Q: What surface of the target, an opioid growth factor receptor-related protein from Halomonas, does this antibody Fv cover?

Target: AFANDESLRMNHRHSLDVMLAFFGLMREEHHVQALPTLNMREHIWLKRGGHNHLRISRIIRSLHLCHQPALATAFQQAVIEIGTQQGVVSEQSVGYWRAVRLTAWHEARQ

Starting design: VH: QVQLVQSGSELKKPGASVKVSCKASGYTFTKYLIHWVRQAPGQGLEWMGWIKTKSSIPTYADDFKGRFVFSLDTSVSTAYLQISSLKAEDTAVYYCARFDIFDWIIDYWGQGTLVTVSS VL: DIVMTQSPLSLPVTPGEPASISCKSSQSLLDDYSGENYLAWYLQKPGQSPQLLIYWNSNRFSGVPDRFSGSGSGTDFTLKISRVEAEDVGVYYCKQLKDSRAFGQGTKLEIK

In silico complex, binder last:
């Protein structure tokens, strides 16, 4: 079960890496950073809002639910920092990303 | 030891310009934003705006659009506030402050720079 | 814009006694998703720059004594000092964190 859990977490990280590339980001272990090619025209999540902001919230939540809190935190911090520094993401979206809580209290009750 | 050290006080005549510096140390400058806050004599704190330290793009509060310009020199971890066409009502202490993007909070402040505008 | 209103504007206290400062916002600062309140408290001691005391209504910043605490939710918030010390004199500001723009007008705490 736990060996399968690590295999599932590795598959989850691969899916994350695909989404990161779509966002103009990259990952090295538990560190997420901008690619040199990051720009607002191609990477529209840098704009004020939209579906990609909801997708970011879901990714953060998914990483917590799959017991990858260090990566969840790294991704959360990266999108907040990069979205604020190099984009024009809304303060409301930043607030939602920051406030995303692990739904681990559901799992801890299990 | 996070530090924001501002340039010294300034005495100016109406119509002049002033440039206040804010040198940051003890942290990675481009991981945080810089806010500017004004405090007129005997008054409260008034947010002027912020500047993004990776892109150098400023955002100004409505009352500070125009004569107030934020800028950076990231090579020396320094932020600047320039005020042109100074008026007597610009007399105030001007603070720079570090903004923690993750916690969304101003956490450390410079010591303030008094700008006095008088004939 | 979110307007922050503090009361009282001046608060004389005796050292060793408790103190309470009220802050009201024109819009809710409660994040329905997280349950967190986007409010901070700052202290400006005489002749000094402001310093962060409390963020997200209930978190004490590094080095802040536990006699300081924040309470309230939504639009009504209170900073409490359980036992005022002489070094606590100064002006206390609340600040909303939703858009980083508004401070309260300040409450001057002074020894009577």
């Amino acid at each position: 079960a736990f060996a399968n859990d690590e295999s599932l977490r590795m598959n989850h990280r691969h899916s994350l890496d695909v989404m990161l590339a779509f966002f103009g980001l990259m990952r090295e272990e538990h560190h997420v950073q901008a690619l040199p090619t990051l720009n607002m025209r191609e990477h529209i999540w840098l704009k004020r809002g939209g579906h990609n902001h909801l997708r970011i919230s879901r990714i953060i939540r998914s990483l917590h639910l799959c017991h990858q809190p260090a990566l969840a935190t790294a991704f959360q911090q990266a999108v907040i920092e990069i979205g604020t520094q190099q984009g024009v993401v809304s303060e409301q979206s930043v607030g939602y990303w920051r406030a995303v809580r692990l739904t681990a209290w559901h799992e801890a009750r299990q | 030891q996070v530090q924001l050290v501002q340039s010294g006080s300034e005495l100016k005549k109406p119509g002049a310009s002033v440039k206040v510096s804010c040198k940051a140390s003890g942290y990675t400058f481009t991981k945080y934003l810089i806010h500017w806050v004004r405090q007129a004599p005997g008054q409260g704190l008034e947010w002027m705006g912020w500047i993004k330290t990776k892109s150098s793009i400023p955002t100004y509060a409505d009352d500070f659009k125009g004569r107030f310009v934020f800028s950076l020199d990231t090579s020396v971890s320094t932020a600047y506030l320039q005020i042109s066409s100074l008026k007597a009502e610009d007399t105030a202490v001007y603070y720079c402050a570090r903004f923690d993007i993750f916690d969304w909070i101003i956490d450390y402040w410079g010591q303030g720079t008094l700008v006095t505008v008088s004939s | 814009d979110i307007v922050m209103t503090q009361s009282p504007l001046s608060l004389p206290v005796t050292p060793g006694e408790p103190a309470s400062i009220s802050c009201k916002s024109s819009q809710s600062l409660l994040d329905d998703y997280s349950g967190e309140n986007y409010l901070a408290w700052y202290l400006q001691k005489p002749g000094q720059s402001p310093q962060l005391l409390i963020y997200w209504n209930s978190n004490r910043f590094s080095g802040v004594p536990d006699r300081f605490s924040g309470s309230g939710s939504g639009t009504d918030f209170t900073l409490k000092i359980s036992r005022v010390e002489a070094e606590d004199v100064g002006v206390y500001y609340c600040k909303q964190l939703k858009d980083s723009r508004a401070f309260g007008q300040g409450t001057k705490l002074e020894i009577k």

A: Two helical stretches and the loop between them, roughly target Gln77 to Ala99. Numbering runs sequentially along each chain, not by an antibody scheme. The structures and binding outcomes here are all predictions, with no measurements behind them.

Q: What does light tyrosine 33 to tryptophan do to affinity?

A: It reduces predicted affinity. This CDR-L1 tyrosine rests against target Val100, and with tryptophan the complex has no reliable placement. The larger ring may be hard to accommodate.

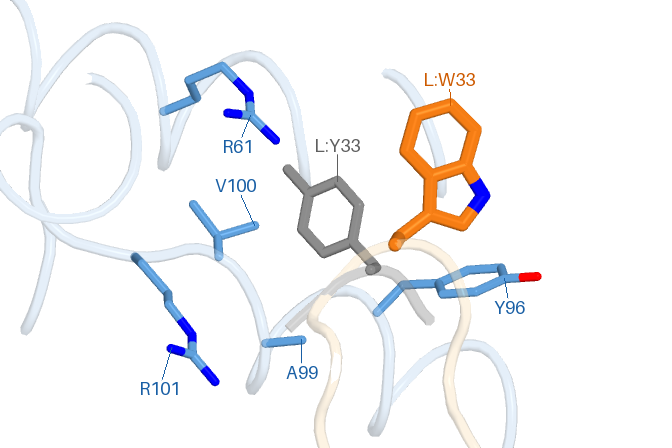
Light tyrosine 33 to tryptophan near target Tyr96 and Val100, with the old side chain gray, the new orange and the target blue. Dashes in these pictures mark polar contacts in a single prediction; the text goes by what most predictions agree on, which may be fewer bonds.

Q: How does heavy tryptophan 104 to isoleucine, with light tryptophan 56 to glutamine, change affinity?

A: It probably lowers it, by the prediction. Heavy Trp104 in CDR-H3 lies against target Thr84, Glu91 and Val94, while light Trp56 in CDR-L2 meets target Arg98. The new pose is uncertain, and neither swap can be blamed alone.

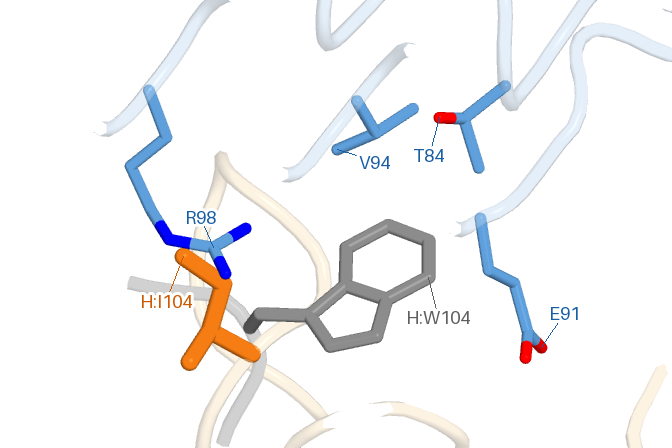
Heavy tryptophan 104 to isoleucine, overlaid on the earlier pose, near target Thr84, Glu91 and Val94.

Q: Would heavy lysine 52 to histidine leave binding unaffected?

A: No, predicted binding drops sharply. This CDR-H2 lysine hydrogen-bonds to the backbone of target Thr84 and Gly87 and lies along Gln85. Histidine, which yields no dependable pose, probably lacks the reach to replace it.

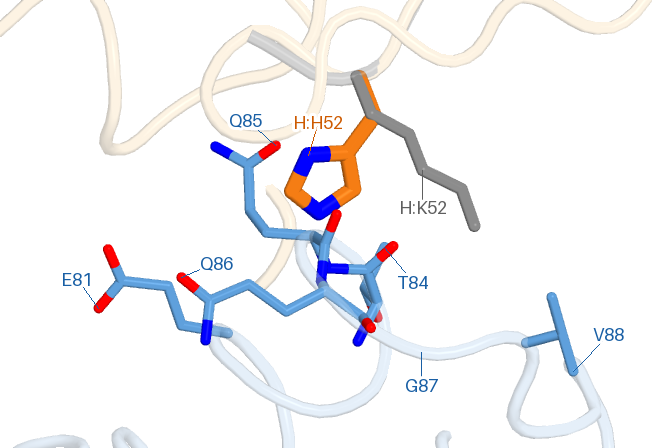
Heavy lysine 52 to histidine, overlaid on the earlier pose, near target Thr84, Gln85 and Gly87.

Q: Against the best design so far, is light tyrosine 33 to aspartate, with light tyrosine 38 to phenylalanine, tighter or looser?

A: Looser, as modelled, with an unresolved pose. Aspartate replaces the ring beside target Val100 with a charge, while phenylalanine removes a hydroxyl from a residue grazing target Gly95 and Ala99. Either could matter.

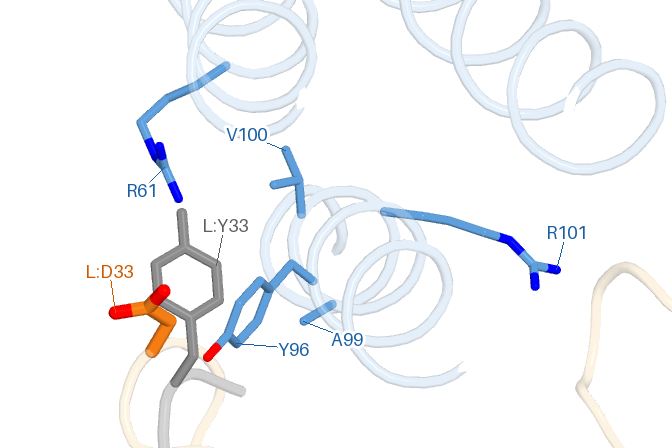
Light tyrosine 33 to aspartate near target Tyr96, Ala99 and Val100.

Q: What does heavy lysine 31 to serine do?

A: It reduces computed affinity and leaves the pose in doubt. This CDR-H1 lysine only brushes target Glu81 and Gln85, but its positive charge may complement the glutamate.

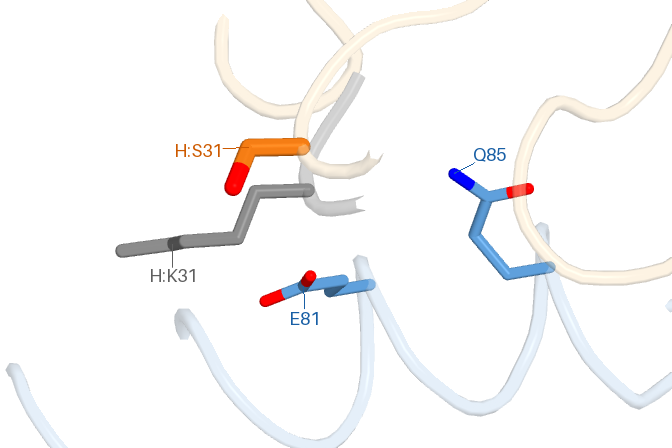
Heavy lysine 31 to serine near target Glu81 and Gln85.

Q: How does light lysine 98 to leucine change affinity?

A: The prediction lowers it, with no settled pose. This CDR-L3 lysine makes only glancing contact with target Glu91. That explains little, though longer-range attraction may be lost.

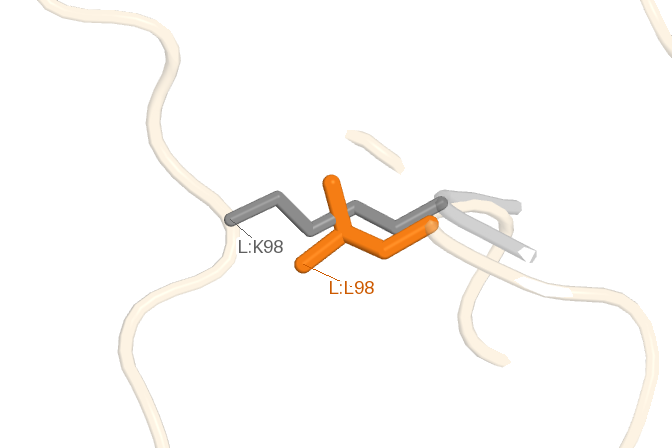
Light lysine 98 to leucine, overlaid on the earlier pose, with no target residue close enough to draw.

Q: Is binding unaffected by heavy threonine 53 to proline with light tyrosine 33 to aspartate?

A: No, it is expected to drop. Heavy Thr53 hydrogen-bonds to target Gln85 through backbone and side chain, and proline has neither an amide hydrogen nor a hydroxyl. The pose is unreliable, and losing the light-chain ring beside target Val100 may contribute.

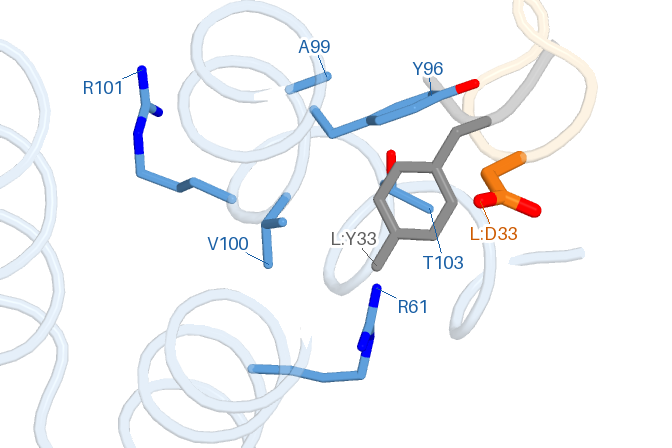
Light tyrosine 33 to aspartate near target Tyr96, Val100 and Thr103.

Q: Is the design with heavy isoleucine 101 to lysine tighter or looser?

A: Far looser in the prediction, with no trustworthy pose. This CDR-H3 isoleucine nestles against target Ile80, Glu81, Thr84 and Gln85. Burying a charge there is probably costly, even with a glutamate nearby.

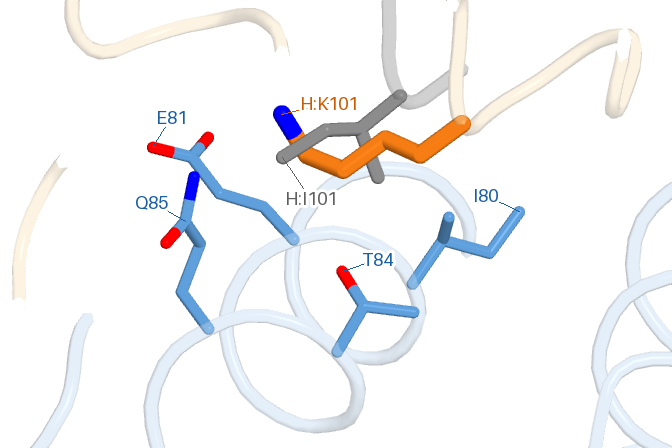
Heavy isoleucine 101 to lysine near target Ile80, Glu81, Thr84 and Gln85.

Q: What does heavy leucine 33 to glutamine do to affinity?

A: It reduces modelled affinity. This CDR-H1 leucine presses against target Gln85, whereas the glutamine design has no clear placement. A nonpolar neighbour seems to suit that residue better here.

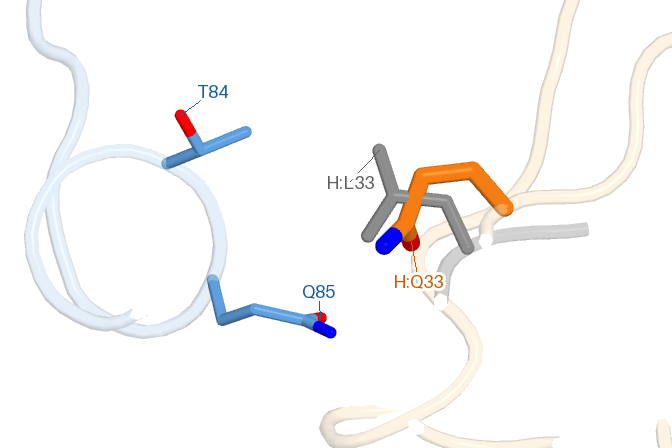
Heavy leucine 33 to glutamine near target Thr84 and Gln85.

Q: How does heavy threonine 53 to glutamine, with light aspartate 99 to phenylalanine, change affinity?

A: It probably lowers it, as computed, and the pose is uncertain. Glutamine may be too long to reproduce threonine's bonding to target Gln85. Phenylalanine also puts a bulky ring where aspartate skims target Glu91, so the cause is ambiguous.

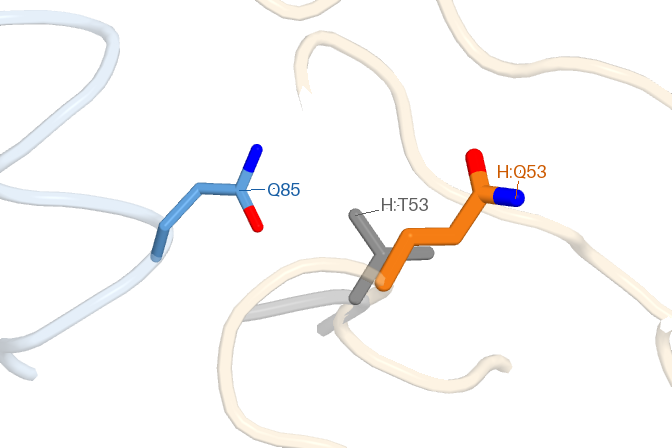
Heavy threonine 53 to glutamine near target Gln85.

Q: Would heavy tryptophan 104 to phenylalanine, with light serine 100 to lysine, leave binding unaffected?

A: No, predicted binding drops. The ring against target Thr84, Glu91 and Val94 shrinks, while a long, charged side chain replaces a serine at the fringe of Glu91. With two swaps and no firm pose, the cause stays open.

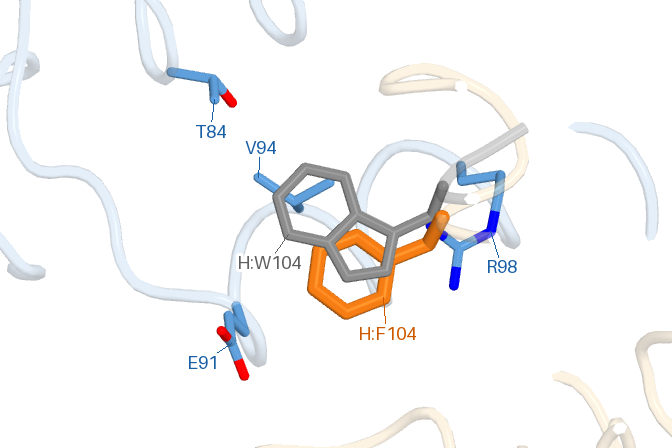
Heavy tryptophan 104 to phenylalanine near target Thr84, Glu91 and Val94.

Q: Is the design with heavy tryptophan 104 to leucine tighter or looser?

A: Much tighter by prediction, and it becomes the best design so far. Leucine keeps contact with target Glu91 and Val94 but leaves Thr84. Light Ser100 gains a hydrogen bond to target Glu91, and light Lys98 reaches target Gln92. Contacts lapse between heavy Ile101 and target Gln85, heavy Phe102 and target Gln76, and light Ser34 and target Ala99.

Leucine's shape may let CDR-L3 settle closer. Smaller is not necessarily enough, since the isoleucine and phenylalanine designs fare worse, although both carry a second swap.

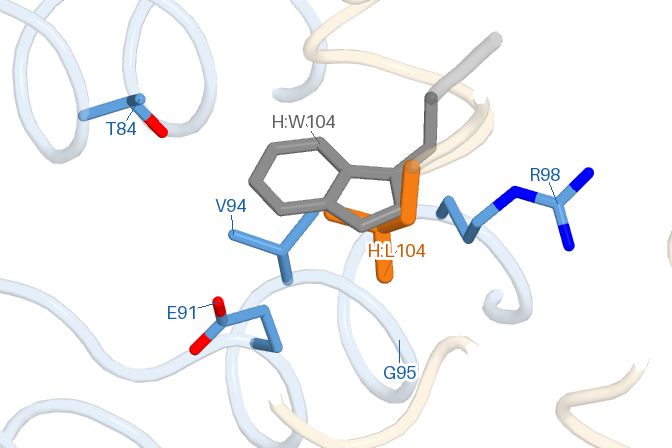
Heavy tryptophan 104 to leucine near target Thr84, Glu91 and Val94.

Q: With that leucine kept, what does heavy serine 55 to threonine, with heavy isoleucine 101 to methionine, do?

A: It raises predicted affinity, and both swaps carry forward. Where serine only grazes target Gln85, threonine hydrogen-bonds to its backbone. Methionine keeps isoleucine's contacts with target Ile80, Glu81 and Thr84 and adds Gln85, plausibly because it is flexible yet uncharged.

Heavy Lys31 gains a salt bridge to target Glu81, which heavy Phe102 now touches too. Phe102 loses a backbone hydrogen bond to target Arg98, and light Lys98 leaves target Gln92. Neither swap earns the credit alone.

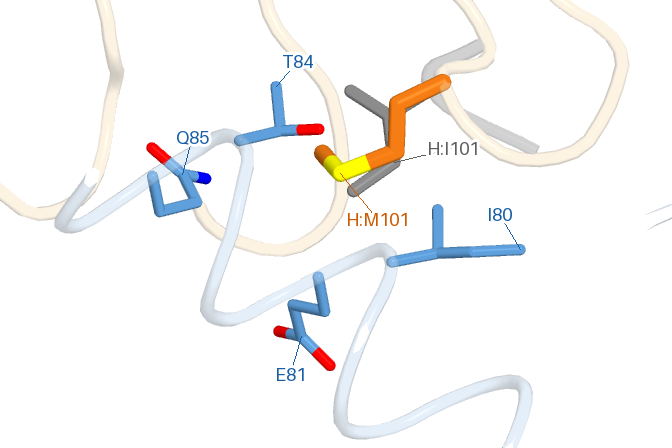
Heavy isoleucine 101 to methionine near target Ile80, Glu81, Thr84 and Gln85.

Q: How does light tyrosine 33 to serine change affinity?

A: It leaves computed affinity about the same, so the best design so far stands. Tyrosine now touches target Tyr96 and Val100, while serine keeps only Tyr96. The ring appears dispensable in this background.

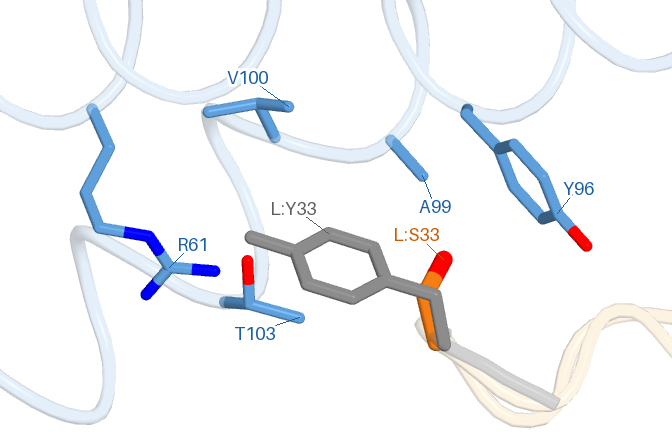
Light tyrosine 33 to serine near target Tyr96 and Val100.

Q: Would heavy aspartate 100 to asparagine, with light tyrosine 33 to serine, leave binding unaffected?

A: No, predicted binding rises, and both swaps are kept. Neither aspartate nor asparagine at this CDR-H3 position holds a steady target contact. Serine merely brushes target Tyr96 and Ala99, and heavy Lys31 and Met101 lose their contacts with target Glu81.

The contacts do not explain the gain. Since serine alone changes little, removing the aspartate's charge probably helps, by itself or in combination.

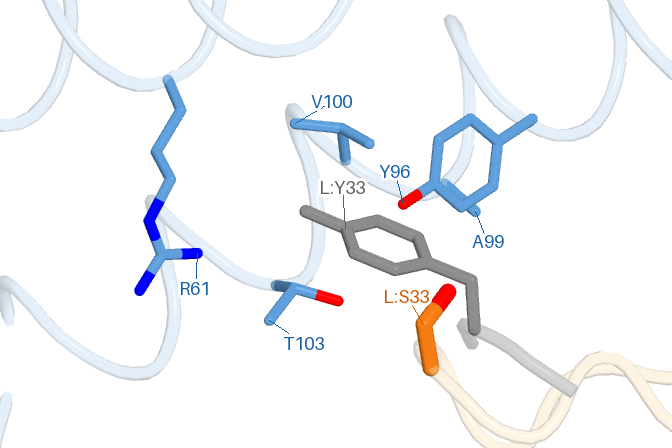
Light tyrosine 33 to serine near target Tyr96, Ala99 and Val100.

Q: Which design is best overall?

A: That last one, with heavy Thr55, Asn100, Met101 and Leu104 and light Ser33. It is predicted to bind far better than the start, with a confidently modelled interface.

Final design: VH: QVQLVQSGSELKKPGASVKVSCKASGYTFTKYLIHWVRQAPGQGLEWMGWIKTKTSIPTYADDFKGRFVFSLDTSVSTAYLQISSLKAEDTAVYYCARFNMFDLIIDYWGQGTLVTVSS VL: DIVMTQSPLSLPVTPGEPASISCKSSQSLLDDSSGENYLAWYLQKPGQSPQLLIYWNSNRFSGVPDRFSGSGSGTDFTLKISRVEAEDVGVYYCKQLKDSRAFGQGTKLEIK

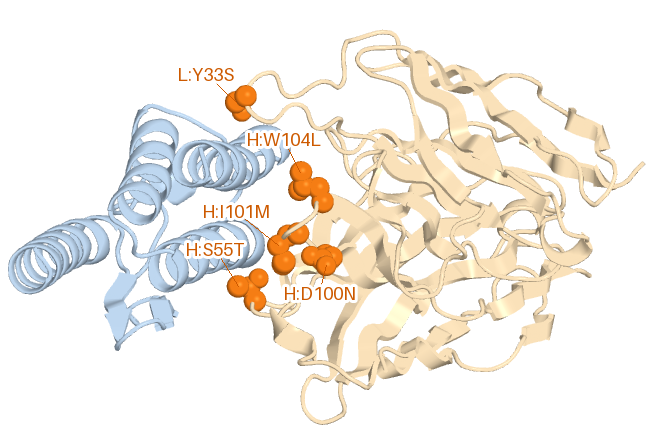
The final complex, with the target pale blue, the binder pale orange and the changed side chains as orange spheres.

Q: What does this target want from a binder?

A: The predictions favor surrounding target Gln85 with hydrogen bonds from heavy Thr30, Thr53 and Lys54, with nonpolar heavy Leu33 alongside and long heavy Lys52 reaching the backbone of target Gly87. They favor hydrophobic CDR-H3 side chains: Met101 against target Ile80 and Thr84, Phe102 against Gln77, Ile80 and Glu81, and especially Leu104 against Glu91 and Val94. Target Arg98 takes salt bridges from heavy Asp103 and light Glu36, plus the ring of light Trp56.

They disfavor lysine at heavy 101, histidine at heavy 52, glutamine at heavy 33 and tryptophan at light 33. Replacing heavy Thr53 looks risky, though it is only tested in paired swaps. They also favor keeping heavy Lys31 and light Lys98, whose contacts with this surface are slight or intermittent.